The binder, a nanobody, covered a patch of an SGNH/GDSL hydrolase family protein from Schumannella where helices and loops surround a short strand. Part of this surface was hydrophobic, and part was charged and mostly acidic.

Target: MSPRPVLFLGDSITDAGRRDDPEGLGSGWVRLVHDVLRERGDERPILNRGISGDRAVDLARRWQSDAIDLDPELLTVYVGVNDTWRRFDSGLETSAGEFESVYAGLLRDSLAHGHPALVLVEPFLVPVTPEQEGWMPDLDGKRAAVDRLAGEFDAVFVPLQTVLGLAARVHGPEAIAADGVHPTPLGAELIAEAWLAAVGVGPRAAD

Starting nanobody: DVQLQASGGGSVQAGGSLRLSCVASQNISDFYAVGWYRQVPGSQRERVALIYGDLTGYAGSVEGRFTISRDNAKNSIYLQMNNLKPEDSAVYYCRASSRRNYWGQGTQVTVSS

Here is the predicted structure of the unmutated complex.
């Protein structure tokens, strides 16, 4: 019996070139998590199933093949910024209630089939333009939905807006995400560290 | 099983202060996150303050007025609420998170104008 994988689902922030990477990990925060887990002796398969541009409904369309069929032991979901972004660049609005309802369905389906441990990552935005500051009320609703879902489904919650927002106050928002959305190398490090802290595999846990 | 006991609510006039306390039945250093949430009848529960490792975060509506803290020796989480406004009236709940999420029973805060 193969060990059940650690699986990452999400959008471009999770994708980070994984589809062009022979190892399938990409060059972003998932690779950083992978490297730390391997250093600590965790040999579980680590699977990246991020797809650039995905919204919650896009995850739903592929949930059977990219989540359920992979039978993860630990399932991380990181989605929401595109659900907001599409409203402002394309007029394609997803309400916070619709986002929450779709997301809850993903979690229920995974719990019904393999009962993975769940990690829900709060979508972040560190605005670099006045236009993006205008996105924040829409994204706030989706961040609150992820927090509620983590409570409802007894999932681990990664509060990226707190982590990256504080870092942006110190270093400036462009140092975290040059376009406000896609993390820099520093942003990716902070995401990886936040995930590791929440999952209980801190940088010094094995020391 | 983890139990959280929230206290310190009450009635105060606008501009006043209150300090909420939440005592955990086990070592609060075992939680990766602790926080305070509030709920007005008919609305969803919302987060107002969070400690995540060494970081703290606040809802915009309370930033600068509320301060979350914890005391590991007393297994306690606190919320200092200053310059209270009528819109801060709610039931306040503490939450502690590990592999599971644990909630206090709530304490009522009422701010009269």
């Amino acid at each position: 019996m193969s060990p059940r994988p650690v699986l990452f689902l999400g959008d471009s922030i999770t994708d980070a070139g994984r589809r062009d990477d022979p190892e399938g990990l990409g060059s972003g925060w998932v690779r950083l998590v992978h490297d730390v887990l391997r250093e600590r002796g965790d040999e579980r398969p680590i699977l990246n199933r991020g797809i650039s541009g995905d919204r919650a409904v896009d995850l739903a369309r592929r949930w059977q093949s990219d989540a359920i069929d992979l039978d993860p032991e630990l399932l991380t979901v990181y989605v929401g910024v595109n659900d907001t972004w599409r409203r402002f660049d394309s007029g394609l609005e997803t309400s916070a209630g619709e986002f929450e309802s779709v997301y809850a369905g993903l979690l229920r389906d995974s719990l019904a089939h393999g009962h993975p441990a769940l990690v829900l990552v709060e979508p972040f935005l560190v605005p670099v333009t006045p236009e993006q500051e205008g996105w924040m009320p829409d994204l706030d609703g989706k961040r609150a939905a992820v927090d509620r879902l983590a409570g409802e489904f007894d999932a681990v919650f990664v509060p990226l807006q707190t982590v990256l927002g504080l870092a942006a106050r110190v270093h400036g928002p462009e140092a975290i995400a040059a376009d406000g959305v896609h993390p820099t190398p520093l942003g990716a490090e902070l995401i990886a560290e936040a995930w590791l802290a929440a999952v209980g595999v801190g940088p010094r846990a094995a020391d | 099983d983890v139990q959280l006991q929230a206290s310190g609510g009450g009635s105060v006039q606008a501009g006043g202060s209150l300090r909420l306390s939440c005592v955990a039945s086990q070592n609060i250093s075992d939680f990766y996150a602790v926080g305070w949430y509030r709920q007005v009848p008919g609305s969803q529960r919302e987060r107002v303050a969070l400690i995540y490792g060494d970081l703290t975060g606040y809802a915009g509506s309370v930033e600068g007025r509320f301060t979350i803290s914890r005391d590991n020796a007393k297994n306690s989480i606190y919320l200092q609420m200053n310059n209270l406004k009528p819109e801060d009236s709610a039931v306040y709940y503490c939450r502690a998170s590990s592999r599971r999420n644990y909630w206090g029973q709530g304490t009522q805060v009422t701010v009269s104008s």

Every structure and change in binding here came from computation, not experiment. Numbering runs sequentially along each chain rather than by an antibody scheme, and all residues numbered above 113 belong to the target. The starting nanobody was the first baseline.

## Mutant 1: positions 32, 52 and 55

With arginine in place of Tyr32, threonine in place of Tyr52 and valine in place of Leu55, predicted binding was greatly reduced. These CDR1 and CDR2 residues had covered the target's hydrophobic patch, including Val156, Pro159, Val163 and Leu166. The mutant had no reliable bound arrangement, and no single edit could be blamed.

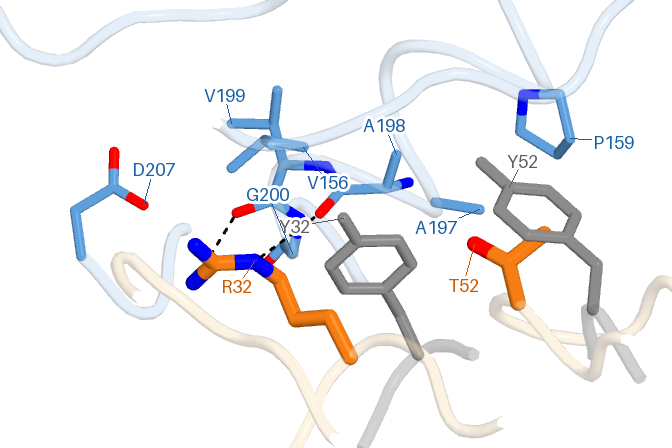
Arg32 and Thr52 near target Val156, Pro159 and Ala198, with old side chains gray, new ones orange and the target blue. Dashes in these pictures mark polar contacts in a single prediction; the text goes by what most predictions agree on, which may be fewer bonds.

## Mutant 2: position 32

Glycine in place of Tyr32 was predicted to bind much more weakly. The tyrosine had rested against the target's Val156 and Ala198 and hydrogen-bonded to the Phe157 backbone. Removing that side chain probably cost an anchor, and the nanobody could not be placed with confidence.

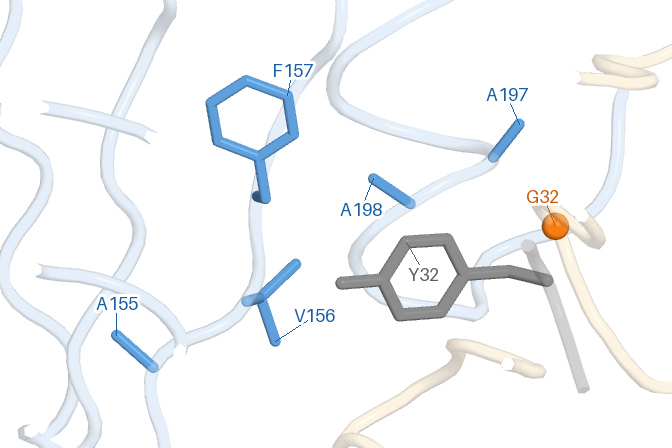
Glycine in place of Tyr32, near target Val156, Phe157 and Ala198.

## Mutant 3: position 100

Histidine in place of Arg100, in CDR3, improved predicted binding and became the baseline. A salt bridge to the target's Asp154 gave way to a hydrogen bond, with packing preserved. The shorter, less flexible histidine may have been cheaper to hold in position.

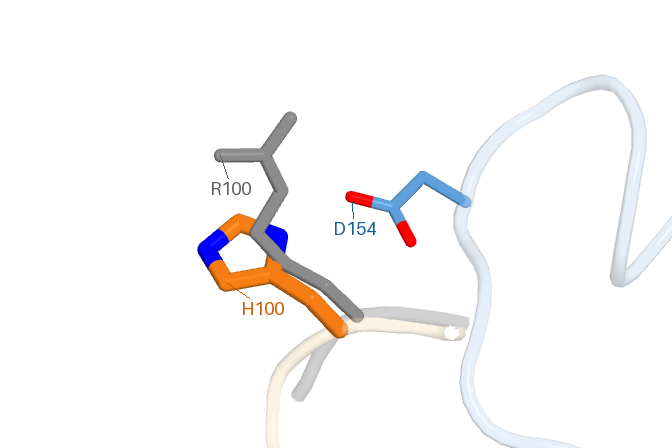
Histidine in place of Arg100, beside target Asp154.

## Mutant 4: position 32

Serine in place of Tyr32 sharply reduced predicted binding. Serine only grazed the target's Ala197 and Ala198, leaving Val156 and the Phe157 backbone without their partner. A new hydrogen bond from the binder's Tyr52 to the Ala198 backbone apparently could not compensate.

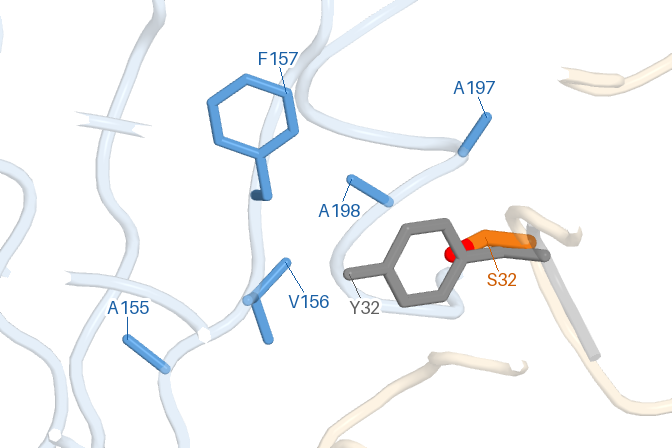
Serine in place of Tyr32, near target Phe157, Ala197 and Ala198.

## Mutant 5: position 99

The mutant with tyrosine in place of Arg99 was predicted to bind more weakly. Both versions of this CDR3 residue made only glancing contact with the target's Asp154, so the contacts did not explain the loss.

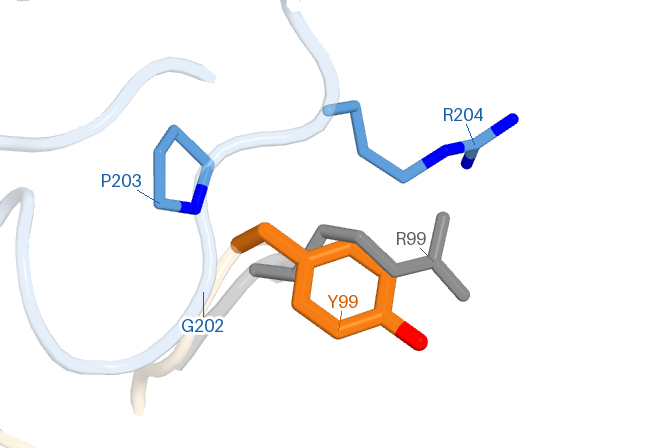
Tyrosine in place of Arg99, near target Gly202, Pro203 and Arg204.

## Mutant 6: position 55

Phenylalanine in place of Leu55 left predicted binding far weaker. It met the same target residues, Val163 and Leu166, and the binder's Arg47 even gained packing against Phe157. The ring may have been too bulky for this spot, though the contacts did not show why.

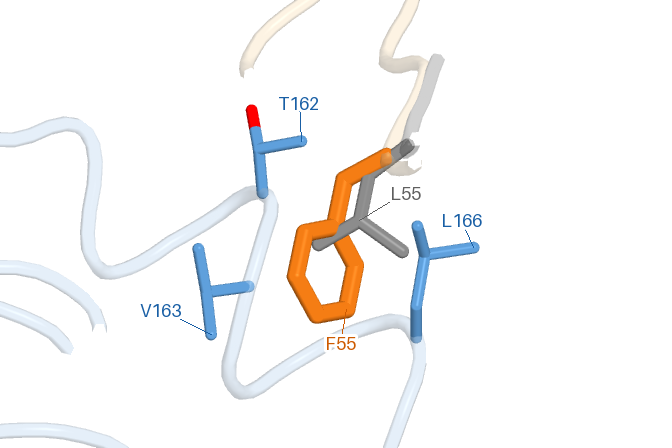
Phenylalanine in place of Leu55, near target Thr162, Val163 and Leu166.

## Mutant 7: position 95

Predicted binding fell steeply with aspartate in place of Arg95. This CDR3 arginine had formed a salt bridge with the target's Asp147. Putting two negative charges together probably turned attraction into repulsion, and no dependable complex emerged.

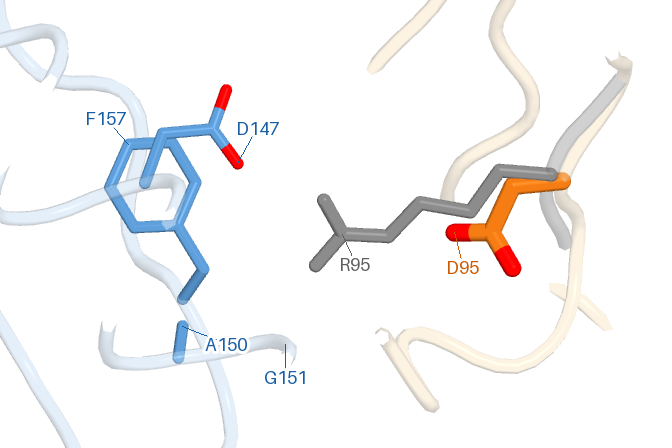
Aspartate in place of Arg95, overlaid on the baseline pose near target Asp147.

## Mutant 8: position 52

With phenylalanine in place of Tyr52, the nanobody was predicted to bind more tightly, and the edit was carried forward. The hydrogen bond to the target's Ala194 backbone disappeared, but the ring kept Pro159, Val163 and Ala194 and regained packing on Ala198. This greasy site seemed to value close fit over a hydroxyl, which must shed water to be buried.

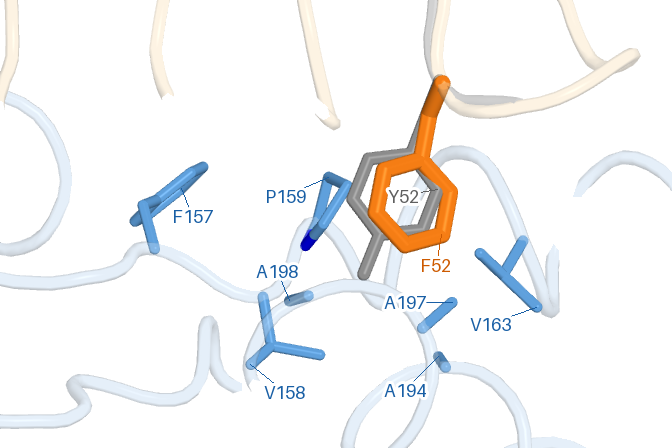
Phenylalanine in place of Tyr52, among target Pro159, Val163, Ala194 and Ala198.

## Mutant 9: positions 52, 55 and 95

Valine in place of Phe52, arginine in place of Leu55 and asparagine in place of Arg95 together greatly reduced predicted binding, leaving no trustworthy pose. They removed the ring, put a charge by the target's Val163 and Leu166, and gave up a salt bridge to Asp147. Any of these could have contributed.

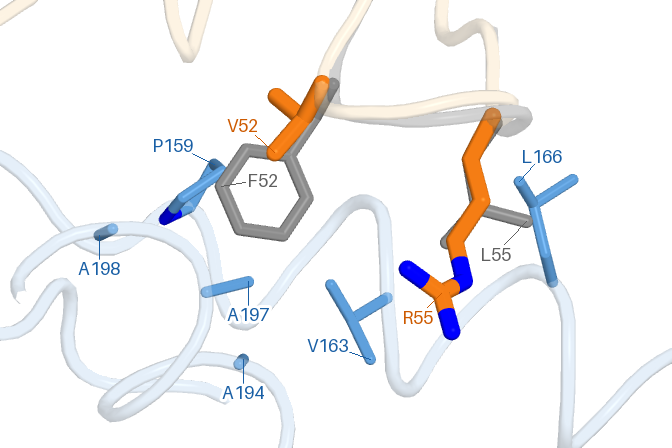
Val52 and Arg55, overlaid on the baseline pose near target Pro159, Val163 and Leu166.

## Mutant 10: positions 32, 33 and 97

Serine in place of Tyr32, leucine in place of Ala33 and glutamine in place of Ser97 improved predicted binding, and all three joined the baseline. Positions 33 and 97 had lacked steady contacts. Now Leu33 lay against the target's Pro159, while Gln97 packed on Val156 and Phe157 and hydrogen-bonded to the latter's backbone, much as Tyr32 had. Ser32 bonded to the Ala198 backbone, Phe52 added Ala197, and Leu50 shifted from Pro159 to Thr162.

Glutamine taking over the tyrosine's job could explain why serine was tolerated here but not in mutant 4, although no edit's share was isolated.

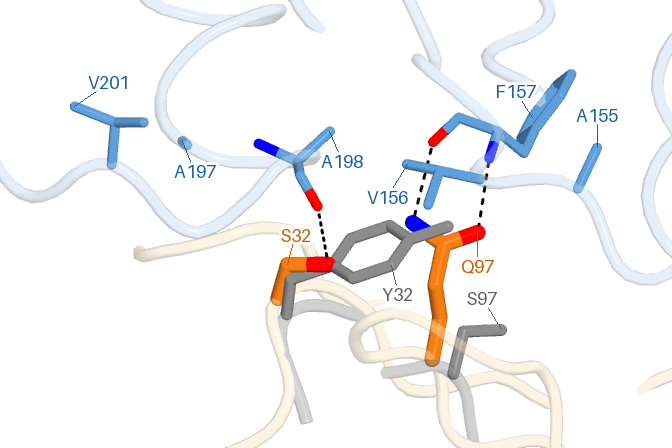
Ser32 and Gln97 near target Val156, Phe157 and Ala198.

## Mutant 11: position 50

Glycine in place of Leu50, in CDR2, was predicted to bind far more weakly. Packing against the target's Thr162 vanished, leaving only a brush with Leu166. The framework residue Arg47 also lost its salt bridges to Glu122 and Asp147, suggesting that leucine helped seat the wider interface.

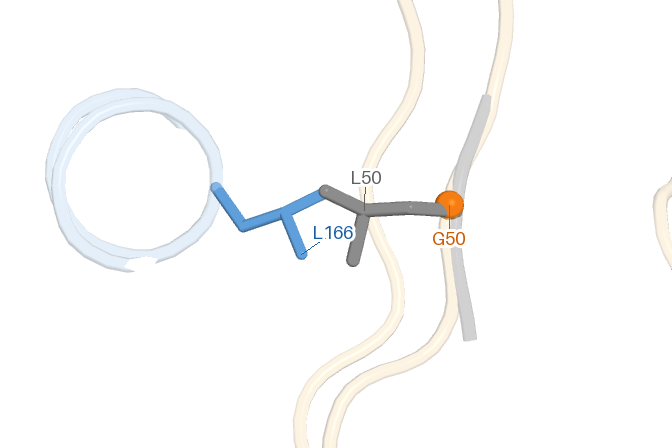
Glycine in place of Leu50 near target Leu166, with the baseline overlaid on the new pose.

## Mutant 12: positions 32, 50 and 55

Predicted binding was reduced by tyrosine in place of Ser32, phenylalanine in place of Leu50 and valine in place of Leu55. Tyrosine met the target's Ala197 without recovering its original contacts, perhaps because Gln97 now held them, and serine's bond to Ala198 was gone. Phe50 added Pro159, Val55 traded Val163 for Thr162, and Phe52 lost Ala197. The edits' effects could not be separated.

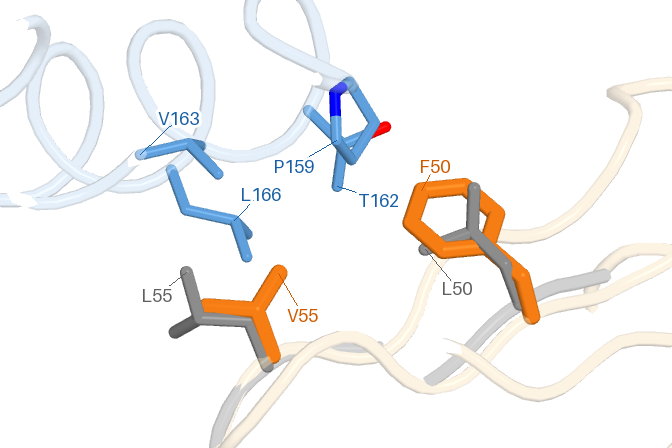
Phe50 and Val55 near target Pro159, Thr162 and Leu166.

## Mutant 13: position 56

Methionine in place of Thr56 left predicted binding essentially unchanged and was not kept. Either side chain at this CDR2 position only skimmed the target's Thr162 and Leu166, so the extra length found little to grip.

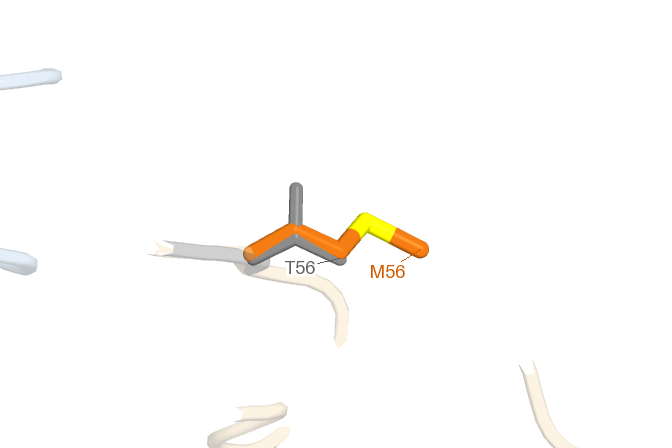
Methionine in place of Thr56, with no target residue close enough to draw.

## Mutant 14: positions 33, 52 and 56

A mutant with glutamine in place of Leu33, isoleucine in place of Phe52 and valine in place of Thr56 was predicted to bind much more weakly. Gln33 kept the target's Pro159 and added a hydrogen bond to the Phe157 backbone, while Val56 stayed peripheral. Ile52 retained only Pro159 from the ring's broad footprint, and Leu50 lost Thr162. The missing ring was a plausible cause, though untested alone.

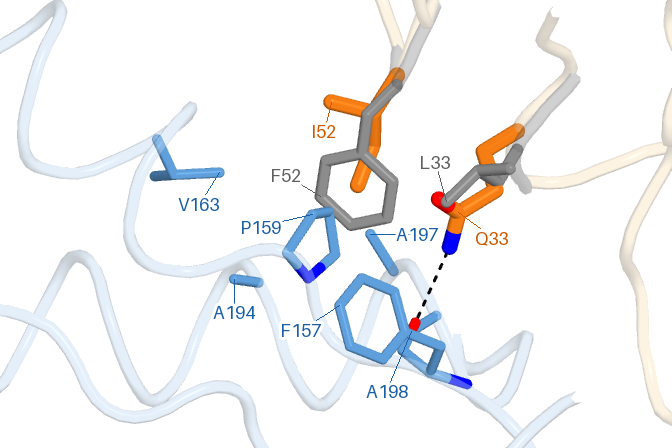
Gln33 and Ile52 near target Phe157, Pro159 and Val163.

## Mutant 15: position 55

Alanine in place of Leu55 made little difference to predicted binding, so leucine stayed. Alanine packed on the target's Thr162 instead of Val163 and Leu166, Leu50 regained Pro159, and Ser32 lost its bond to Ala198. These shifts may have balanced out, making a smaller residue easier to accommodate than the phenylalanine of mutant 6.

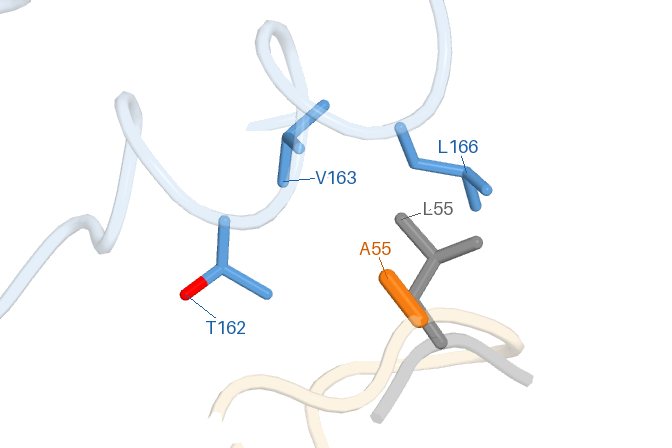
Alanine in place of Leu55, near target Thr162, Val163 and Leu166.

## Mutant 16: position 56

Predicted binding held steady with isoleucine in place of Thr56, and the baseline stood. Like threonine and methionine, isoleucine hardly reached the target's Thr162 and Leu166, so added hydrophobicity had little to act on.

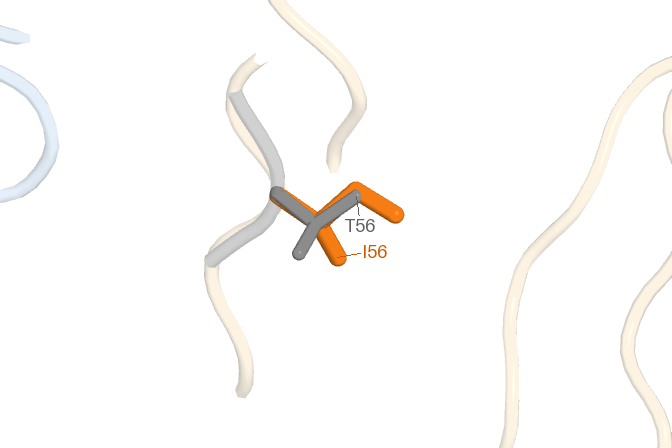
Isoleucine in place of Thr56, with no target residue within drawing range.

## Mutant 17: position 99

With leucine in place of Arg99, predicted binding was about the same, and arginine remained. In this baseline it hydrogen-bonded to the target's Val199 backbone, whereas leucine only brushed Asp154, Val156 and Val199. That bond therefore seemed to contribute little.

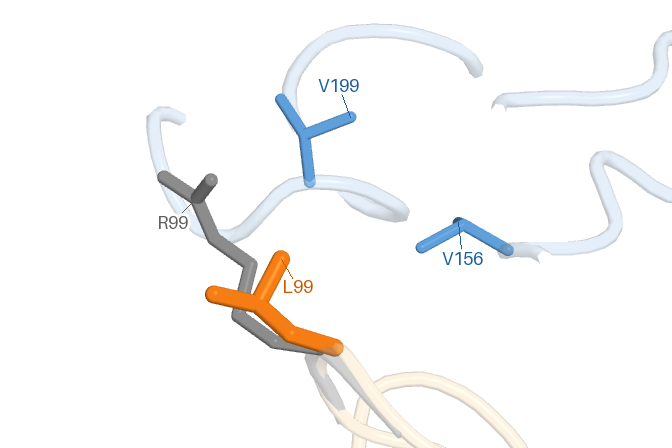
Leucine in place of Arg99, near target Val156 and Val199.

## What the target wants

The best design was mutant 10, carrying Ser32, Leu33, Phe52, Gln97 and His100. It was predicted to bind far more tightly than the starting nanobody, with a confidently modelled interface.

Final nanobody: DVQLQASGGGSVQAGGSLRLSCVASQNISDFSLVGWYRQVPGSQRERVALIFGDLTGYAGSVEGRFTISRDNAKNSIYLQMNNLKPEDSAVYYCRAQSRHNYWGQGTQVTVSS

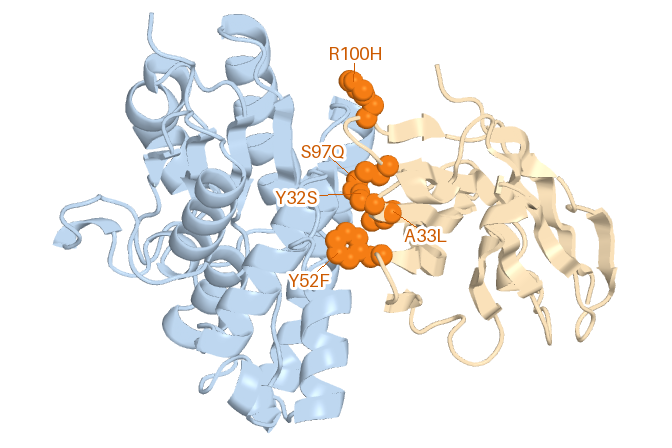
The final complex, with the target pale blue, the binder pale orange and the changed side chains as orange spheres.

On the hydrophobic side, the predictions favored phenylalanine at binder position 52, spanning the target's Pro159, Val163, Ala194, Ala197 and Ala198, with leucine at 50 against Thr162. They also favored a partner for Val156 and the Phe157 backbone that could both pack and hydrogen-bond: first Tyr32, then Gln97 alongside Ser32 and Leu33.

On the charged side, they favored Arg95 facing the target's Asp147 and histidine at 100 facing Asp154. The framework residues Tyr37, Gln44 and Arg47 also engaged this region but were never varied.

Position 55 accepted leucine or alanine, 56 was indifferent to its single edits, and 99 tolerated leucine. The predictions argued against an acid at 95, glycine at 50, phenylalanine at 55, tyrosine at 99 and shrinking Tyr32 without replacing its contacts. Removing the ring at 52 also looked risky, though it was only tried alongside other edits.